User: The target is riboflavin kinase from Thermoprotei.

Target sequence: MRLEGKVVSGSGRGRYFVSLPIYYLLFTEILNEEPYPGTLNVEVNTPVSDIERLCRPQSVRNVLFEGRLYGGFRYWLGSVGRDSATAVDAVIVRPNLSKHHEGVLEVVSSKYLRELLDVRDGDYVQLELRCF

Starting binder: DEEEEEEDLEILEPKLEVAEIYQKGIRYYEARLAENPNDPEARRKYKSYKGAYRSVLREARPYVRAVIQ

Predicted complex (target, then binder):
């Protein structure tokens, strides 16, 4: 499934999210590489609930460790780029308890995507989602 | 099955607790190095905590699939 989206700012939550040891380890396992501690947030014109119906995601369950709840997430393997020639392997993520607008996806990579793709807030990117 | 996943989570949890302790050490000495980049003690400690952090995550990795799907 191919989507176009606009890069939007995060409130720093993506860096915190990927930096937590459980999520760092999960993204290492999913990517088979250590993740860059951060996310590229991408706003798409299709609600994420509709994307999930059309393109089945994989899932990470919520986990309770020492009385703390670690929220799970839905994810797709895929890629992100300015175009197909610059596409980079990534994990496209929707947290179970996301507080973002319903059209926002979070992109996790082993690379610092803003630098690698030379993108800033307001720039457009292409997402490829591998349906499960 | 649920029983195997529960056993994996019981192994995973204490390893992630240790990883969090090492991560705090990394952040402390990272901040020291941002203030004084040529502090040899802080550089040695930073490398030591990074090595320990990566080691415990490597030990934990076989158990993390218990929460996927």
């Amino acid at each position: 499934m191919r989507l176009e989206g606009k890069v939007v700012s995060g409130s720093g939550r993506g860096r915190y999210f990927v930096s937590l040891p459980i999520y760092y380890l999960l993204f290492t396992e999913i990517l088979n590489e250590e993740p860059y501690p951060g996310t590229l947030n991408v706003e798409v014109n299709t609600p994420v609930s509709d994307i999930e119906r059309l393109c089945r995601p994989q899932s990470v369950r919520n986990v309770l460790f020492e009385g703390r709840l670690y929220g799970g997430f839905r994810y797709w393997l895929g890629s992100v780029g300015r175009d197909s020639a610059t596409a980079v392997d990534a994990v496209i993520v929707r947290p179970n308890l996301s507080k973002h607008h319903e059209g926002v996806l979070e992109v996790v990579s082993s690379k610092y995507l803003r630098e690698l793709l030379d993108v800033r807030d307001g720039d457009y990117v292409q997402l490829e989602l591998r349906c499960f | 099955d649920e029983e195997e996943e529960e056993e994996d989570l019981e192994i995973l949890e204490p390893k992630l607790e240790v990883a969090e302790i090492y991560q705090k050490g990394i952040r402390y000495y990272e901040a020291r190095l941002a203030e004084n980049p040529n502090d040899p003690e802080a550089r040695r400690k930073y490398k030591s905590y990074k090595g320990a952090y990566r080691s415990v995550l490597r030990e934990a990795r076989p158990y993390v699939r218990a929460v996927i799907q």

Model: All structures and binding effects here are computed predictions, not laboratory measurements.

User: The first trial makes the binder swaps E17K and V67L. E17 lies against target E66, while V67 touches target L26, V60 and V63 and shares a backbone hydrogen bond with target R61. What happens?

Model: The pair is predicted to boost binding, making this the running best. K17 forms a salt bridge with target E66. L67 keeps the backbone bond and trades target V60 for I22. Turning charge repulsion into attraction plausibly helps, though neither swap is tested alone.

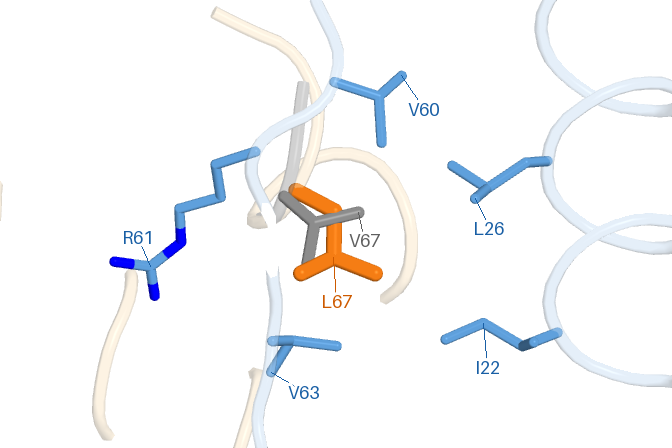
V67L among target I22, L26, V60, R61 and V63, with the old side chain gray, the new one orange and target residues blue. Only one of the repeated predictions is pictured each time, with dashes for its possible hydrogen bonds; the text counts only contacts that most of the models share.

User: What about L57A and R61V? L57 touches target Y24. Binder R61 rests on target L25 and T28, forms a salt bridge with E29, and hydrogen-bonds to N32 and the T28 backbone.

Model: This design is predicted to bind worse, so the running best stands. A57 only grazes the target, and V61 simply touches target E29. Both side chains are probably too short for this target helix, and valine cannot replace arginine's polar bonds.

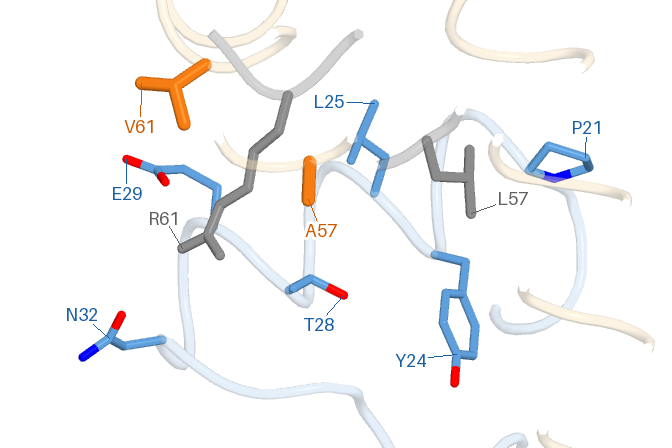
L57A and R61V beside target Y24, L25, T28, E29 and N32.

User: And E20Y with Q23I? Both old residues touch target P21. E20 also hydrogen-bonds to target Y70, and Q23 to the backbone of target S19.

Model: These are expected to hurt greatly, and neither is kept. Y20 meets target P21 and F65 without the Y70 bond, while I23 has no lasting contact. Lost hydrogen bonding is a likely cause, since isoleucine has no counterpart to glutamine's amide.

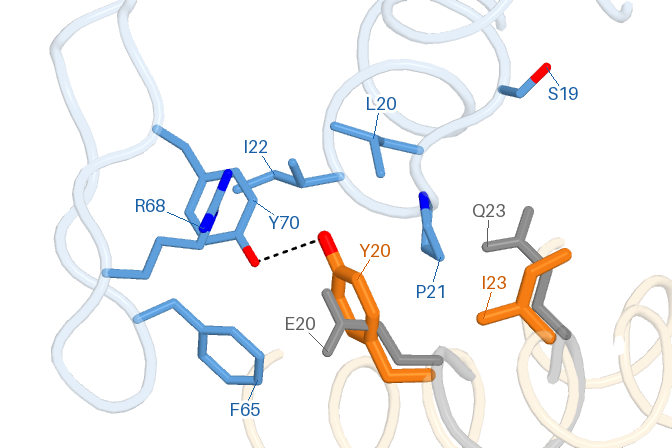
E20Y and Q23I near target S19, P21, F65 and Y70.

User: How do K17R and E20Q fare? K17 pairs with target E66, and E20 contacts target P21 and Y70.

Model: Predicted binding is about the same, so the running best stays. R17 preserves the salt bridge, and Q20 both contacts, suggesting that position 20 does not need a negative charge.

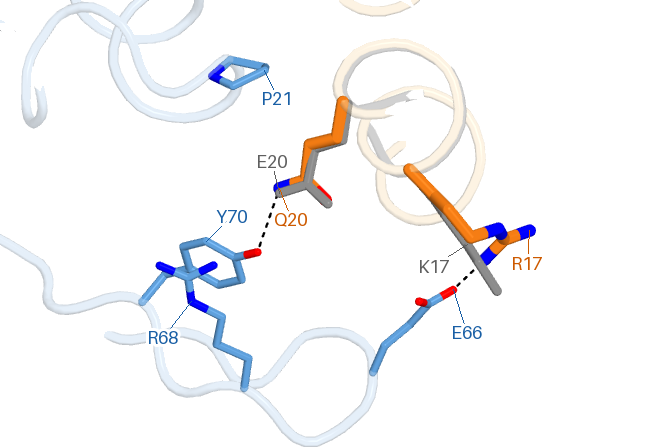
K17R and E20Q with target P21, E66, R68 and Y70.

User: What do E7R and L57I do? E7 has no stable target contact, and L57 touches target Y24.

Model: The result is expected to be a stronger binder and becomes the running best. R7 also lacks a steady partner, but I57 spans target Y24, L25 and T28. Binder Y53, R54 and A60 settle against target Y24, E34 and L25 respectively, while binder A19 and E20 lose contacts. Branched isoleucine may fit the target helix more snugly, though R7 could contribute indirectly.

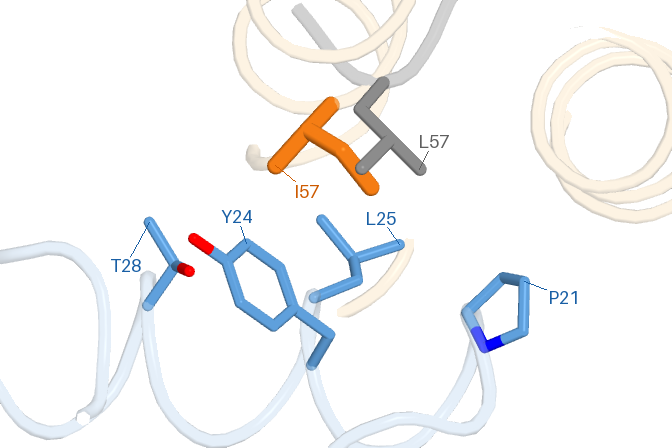
L57I against target P21, Y24, L25 and T28.

User: What about R54Y and Q69T? R54 forms a salt bridge with target E34, and Q69 bonds backbone to backbone with target S59.

Model: They are predicted to diminish binding and are dropped. Y54 touches target Y24 and hydrogen-bonds to E34, while T69 adds a bond to target S59. These gains may not repay the lost salt bridge and the looser packing of binder I57 and A60.

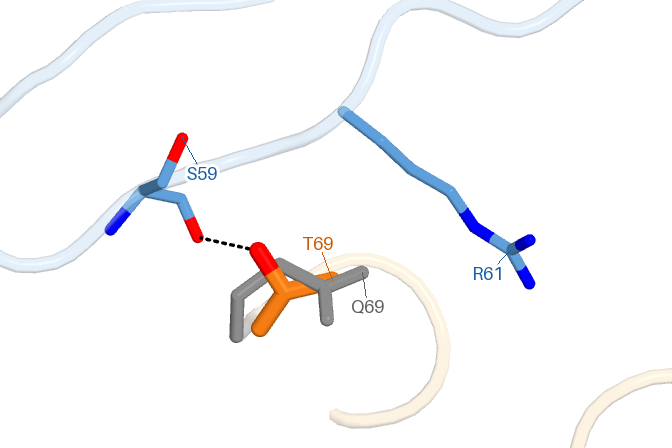
Q69T beside target S59 and R61.

User: And L9R with E13N? Both old residues lean on target F65. E13 also hydrogen-bonds to the backbone of target E66, near its negative charge.

Model: A weaker binder is expected, so neither carries forward. R9 finds no steady partner, N13 keeps only target F65, and binder L12 leaves that ring. Relieving repulsion apparently cannot offset losing hydrophobic cover and the backbone bond.

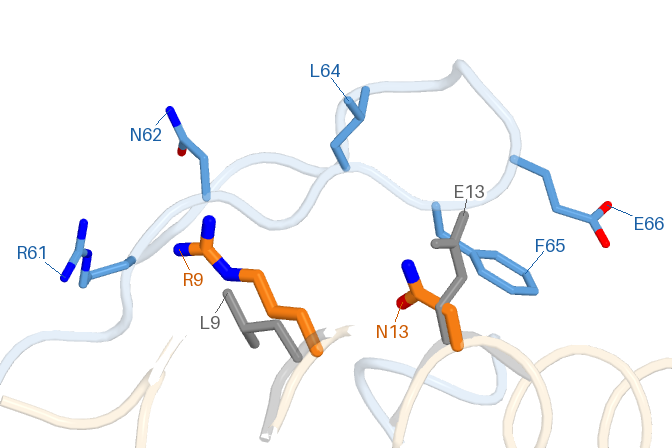
L9R and E13N near target L64, F65 and E66.

User: What happens with Y53F and L67F? Y53 touches target Y24. L67 touches target R61 and V63, with a backbone bond to the former.

Model: The pair is expected to hurt and is set aside. Both phenylalanines keep those contacts, but binder L9 and L12 leave target F65, and binder E13 loses its hydrogen bond. A bulky ring at 67 may displace the binder's first helix.

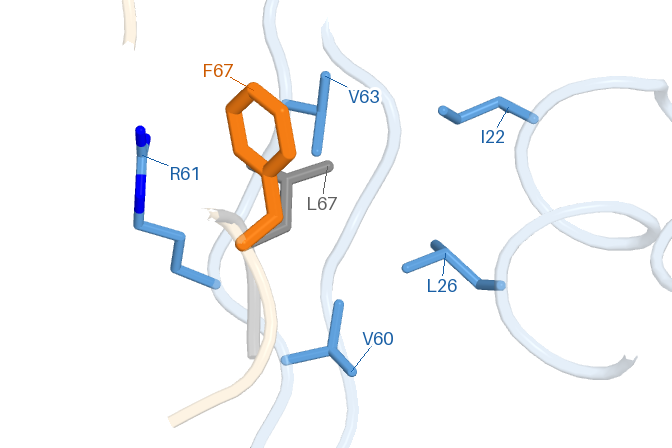
L67F among target I22, L26, V60, R61 and V63.

User: Suppose Y53F comes with K17R instead? Y53 rests on target Y24, and K17 pairs with target E66.

Model: Binding is predicted to be essentially unchanged, and the running best stays. Both new residues retain their partners. The tyrosine hydroxyl seems dispensable, which points toward L67F as the trouble in the previous trial.

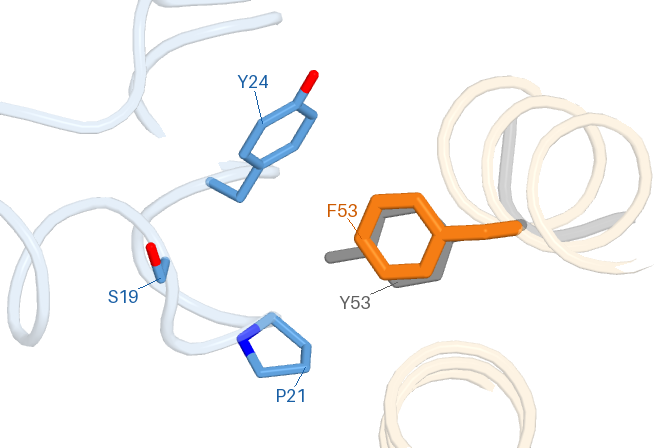
Y53F near target S19, P21 and Y24.

User: How about E13F and E20M? E13 touches target F65 and bonds to the E66 backbone, while E20 now only brushes target P21.

Model: This variant is predicted to bind worse and is not kept. F13 reaches target V63 and F65, and M20 meets target P21 and F65. However, the backbone bond and binder K17's salt bridge disappear, and binder L9 and L12 leave target F65. The new hydrophobic groups may compete with the leucines already there.

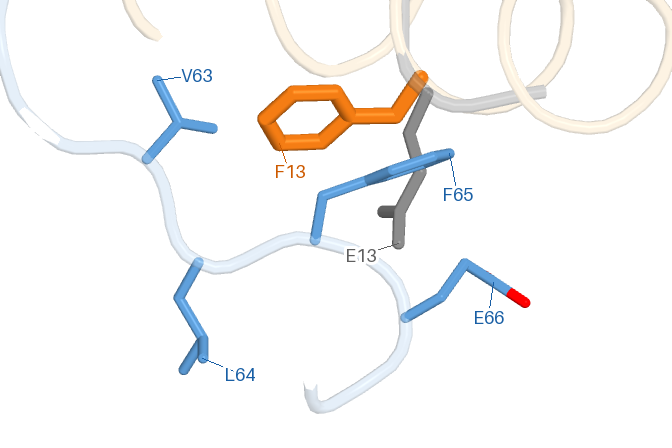
E13F beside target V63, L64, F65 and E66.

User: What of L9R with E20A? L9 sits against target F65, and E20 skims target P21.

Model: A much weaker binder is expected, and both are discarded. R9 hardly reaches target L64 and F65, while A20 remains marginal. Charged arginine is probably a poor substitute for leucine against the ring, though the contacts do not explain why the drop is so large.

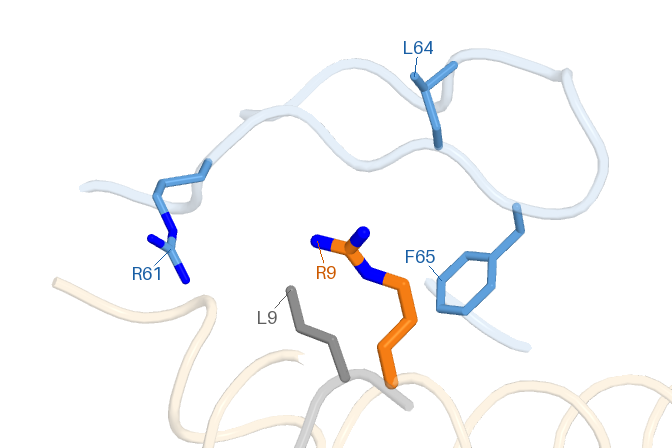
L9R near target R61, L64 and F65.

User: And E13D with R61N? E13 contacts target F65 and the E66 backbone. Binder R61 lies across target L25, T28 and E29, with a salt bridge to E29 and a hydrogen bond to N32.

Model: These are predicted to diminish binding sharply, leaving the running best in place. D13 still touches target F65 and sits near E66's like charge, but loses the backbone bond. N61 retains only target L25. Both probably lack the reach for the old bonds, and asparagine also lacks the charge.

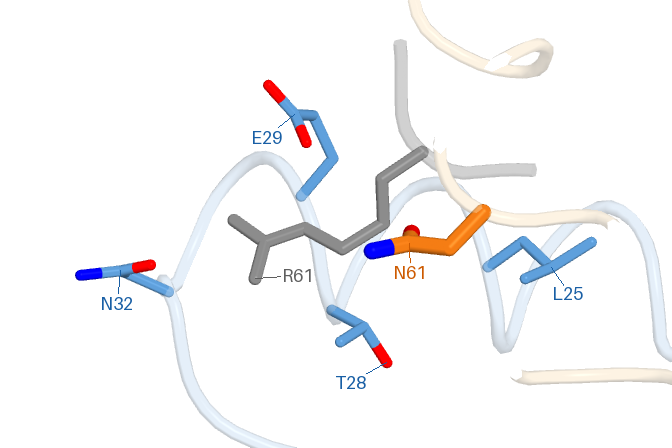
Binder R61N with target L25, T28, E29 and N32.

User: What do L9Q and E13N give? L9 and E13 both meet target F65, and E13 bonds to the backbone of target E66.

Model: The design is predicted to bind worse and is dropped. Q9 exchanges target F65 for a hydrogen bond to the L64 backbone. N13 keeps only the ring contact, which binder L12 loses. A new polar bond seems insufficient to replace that packing and the bond to target E66.

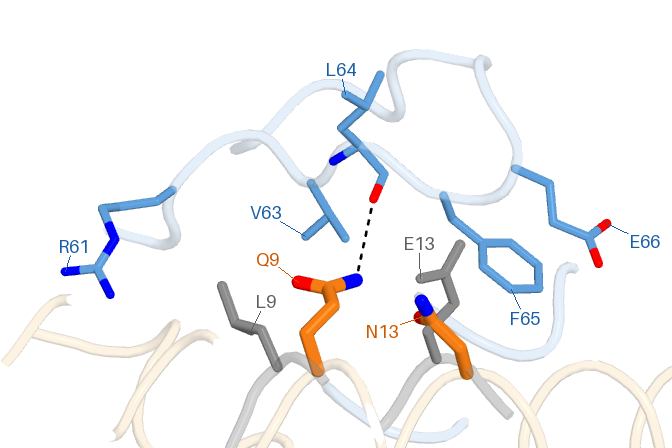
L9Q and E13N near target V63, L64, F65 and E66.

User: How do L12D and I57T fare? L12 touches target F65, and I57 covers target Y24, L25 and T28.

Model: They are expected to hurt severely and are not adopted. No reliable bound arrangement emerges, so new contacts cannot be described. Putting polar groups into two separate hydrophobic patches plausibly undermines both.

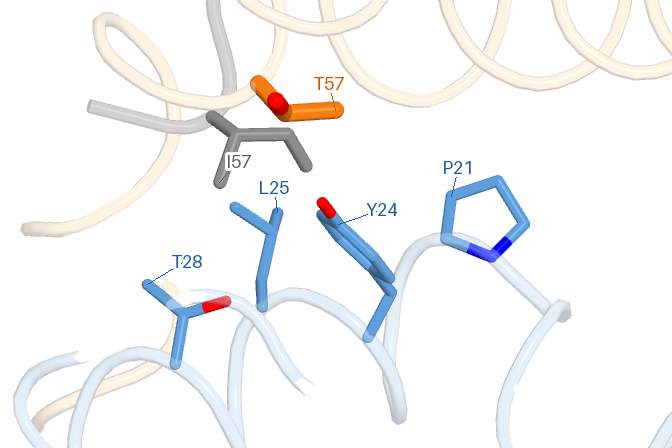
I57T with target P21, Y24, L25 and T28.

User: What about R54Y and L67I? R54 pairs with target E34, and L67 contacts target R61 and V63.

Model: This design is predicted to bind far worse, so the running best holds. Y54 touches target Y24 but abandons E34. I67 adds target I22, L26 and V60, yet binder A66 loses its backbone bond to target R61. The lost polar links may outweigh the wider packing, though neither swap can be blamed alone.

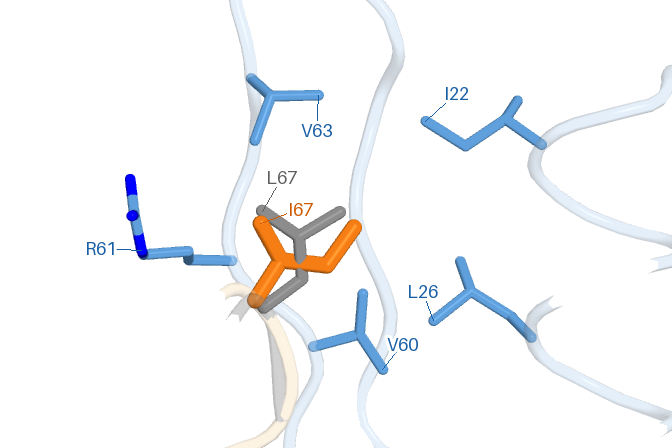
L67I among target I22, L26, V60, R61 and V63.

User: And R61Y with L67F? Binder R61 engages target L25, T28, E29 and N32, while L67 meets target R61 and V63.

Model: Together they are predicted to diminish binding greatly, and neither stays. Y61 keeps the packing, but has only a hydrogen bond in place of the salt bridge to target E29, and loses N32. F67 touches target I22, L26 and V63, while binder L12, Y53 and R54 lose contacts. The missing charge probably compounds an awkward fit at 67.

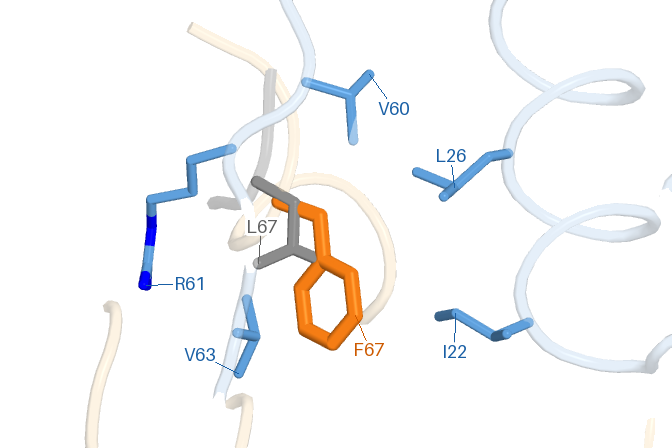
L67F beside target I22, L26, V60, R61 and V63.

User: What happens with R27K and A60G? R27 grazes target S19, and A60 touches target L25.

Model: Little change in binding is predicted, so neither is taken up. K27 has no persistent contact, and G60 only brushes target L25. Both original contacts appear to be minor.

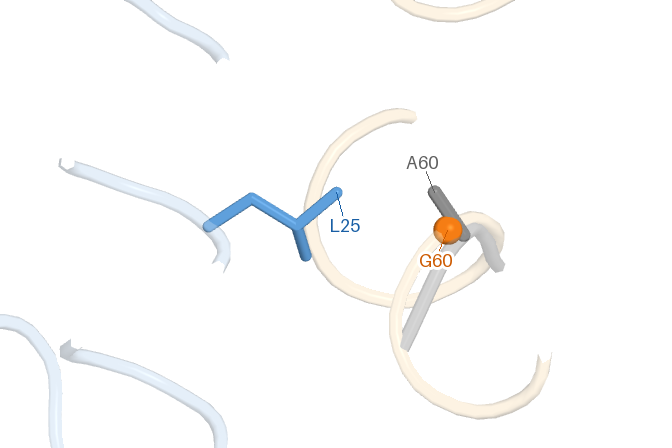
A60G beside target L25.

User: Which design is best overall, and what does this target want from a binder?

Model: The best carries E7R, E17K, L57I and V67L. It is predicted to bind far better than the start, with a confidently modelled interface.

Final binder: DEEEEERDLEILEPKLKVAEIYQKGIRYYEARLAENPNDPEARRKYKSYKGAYRSVIREARPYVRALIQ

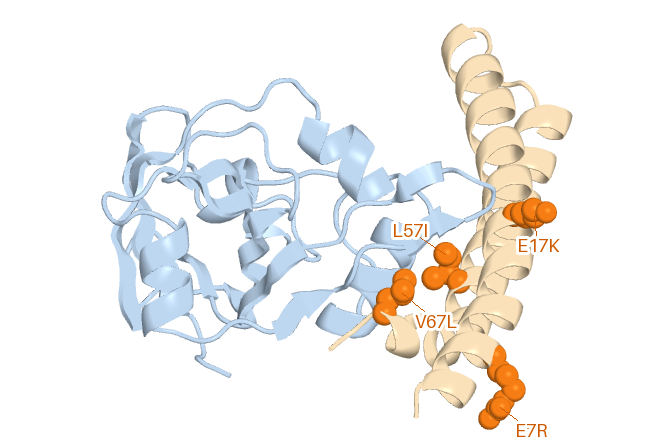
The final complex, with the target pale blue, the binder pale orange and the side chains changed from the start as orange spheres.

On the binder's first helix, the predictions favor leucines at 9, 12 and 16 around target F65, a glutamate at 13 that reaches the backbone of target E66, and lysine or arginine at 17 to meet E66's charge. Glutamine at binder position 23 supplies a hydrogen bond to target S19.

On the second helix, they favor isoleucine at 57 against target Y24, L25 and T28, arginines at 54 and 61 for target E34 and E29, and leucine at 67 beside target V63. Binder V64 and R65 also engage the target helix, though like L16 they are never varied. The backbone of the binder's tail bonds to target S59 and R61.

Binder positions 27, 53 and 60 appear to tolerate small changes. Since the swaps come in pairs, individual effects remain inferences, but the predictions disfavor polar residues in the hydrophobic patches, shorter side chains at 13, 57 or 61, phenylalanine or isoleucine at 67, and trading salt bridges or backbone hydrogen bonds for extra hydrophobic contact.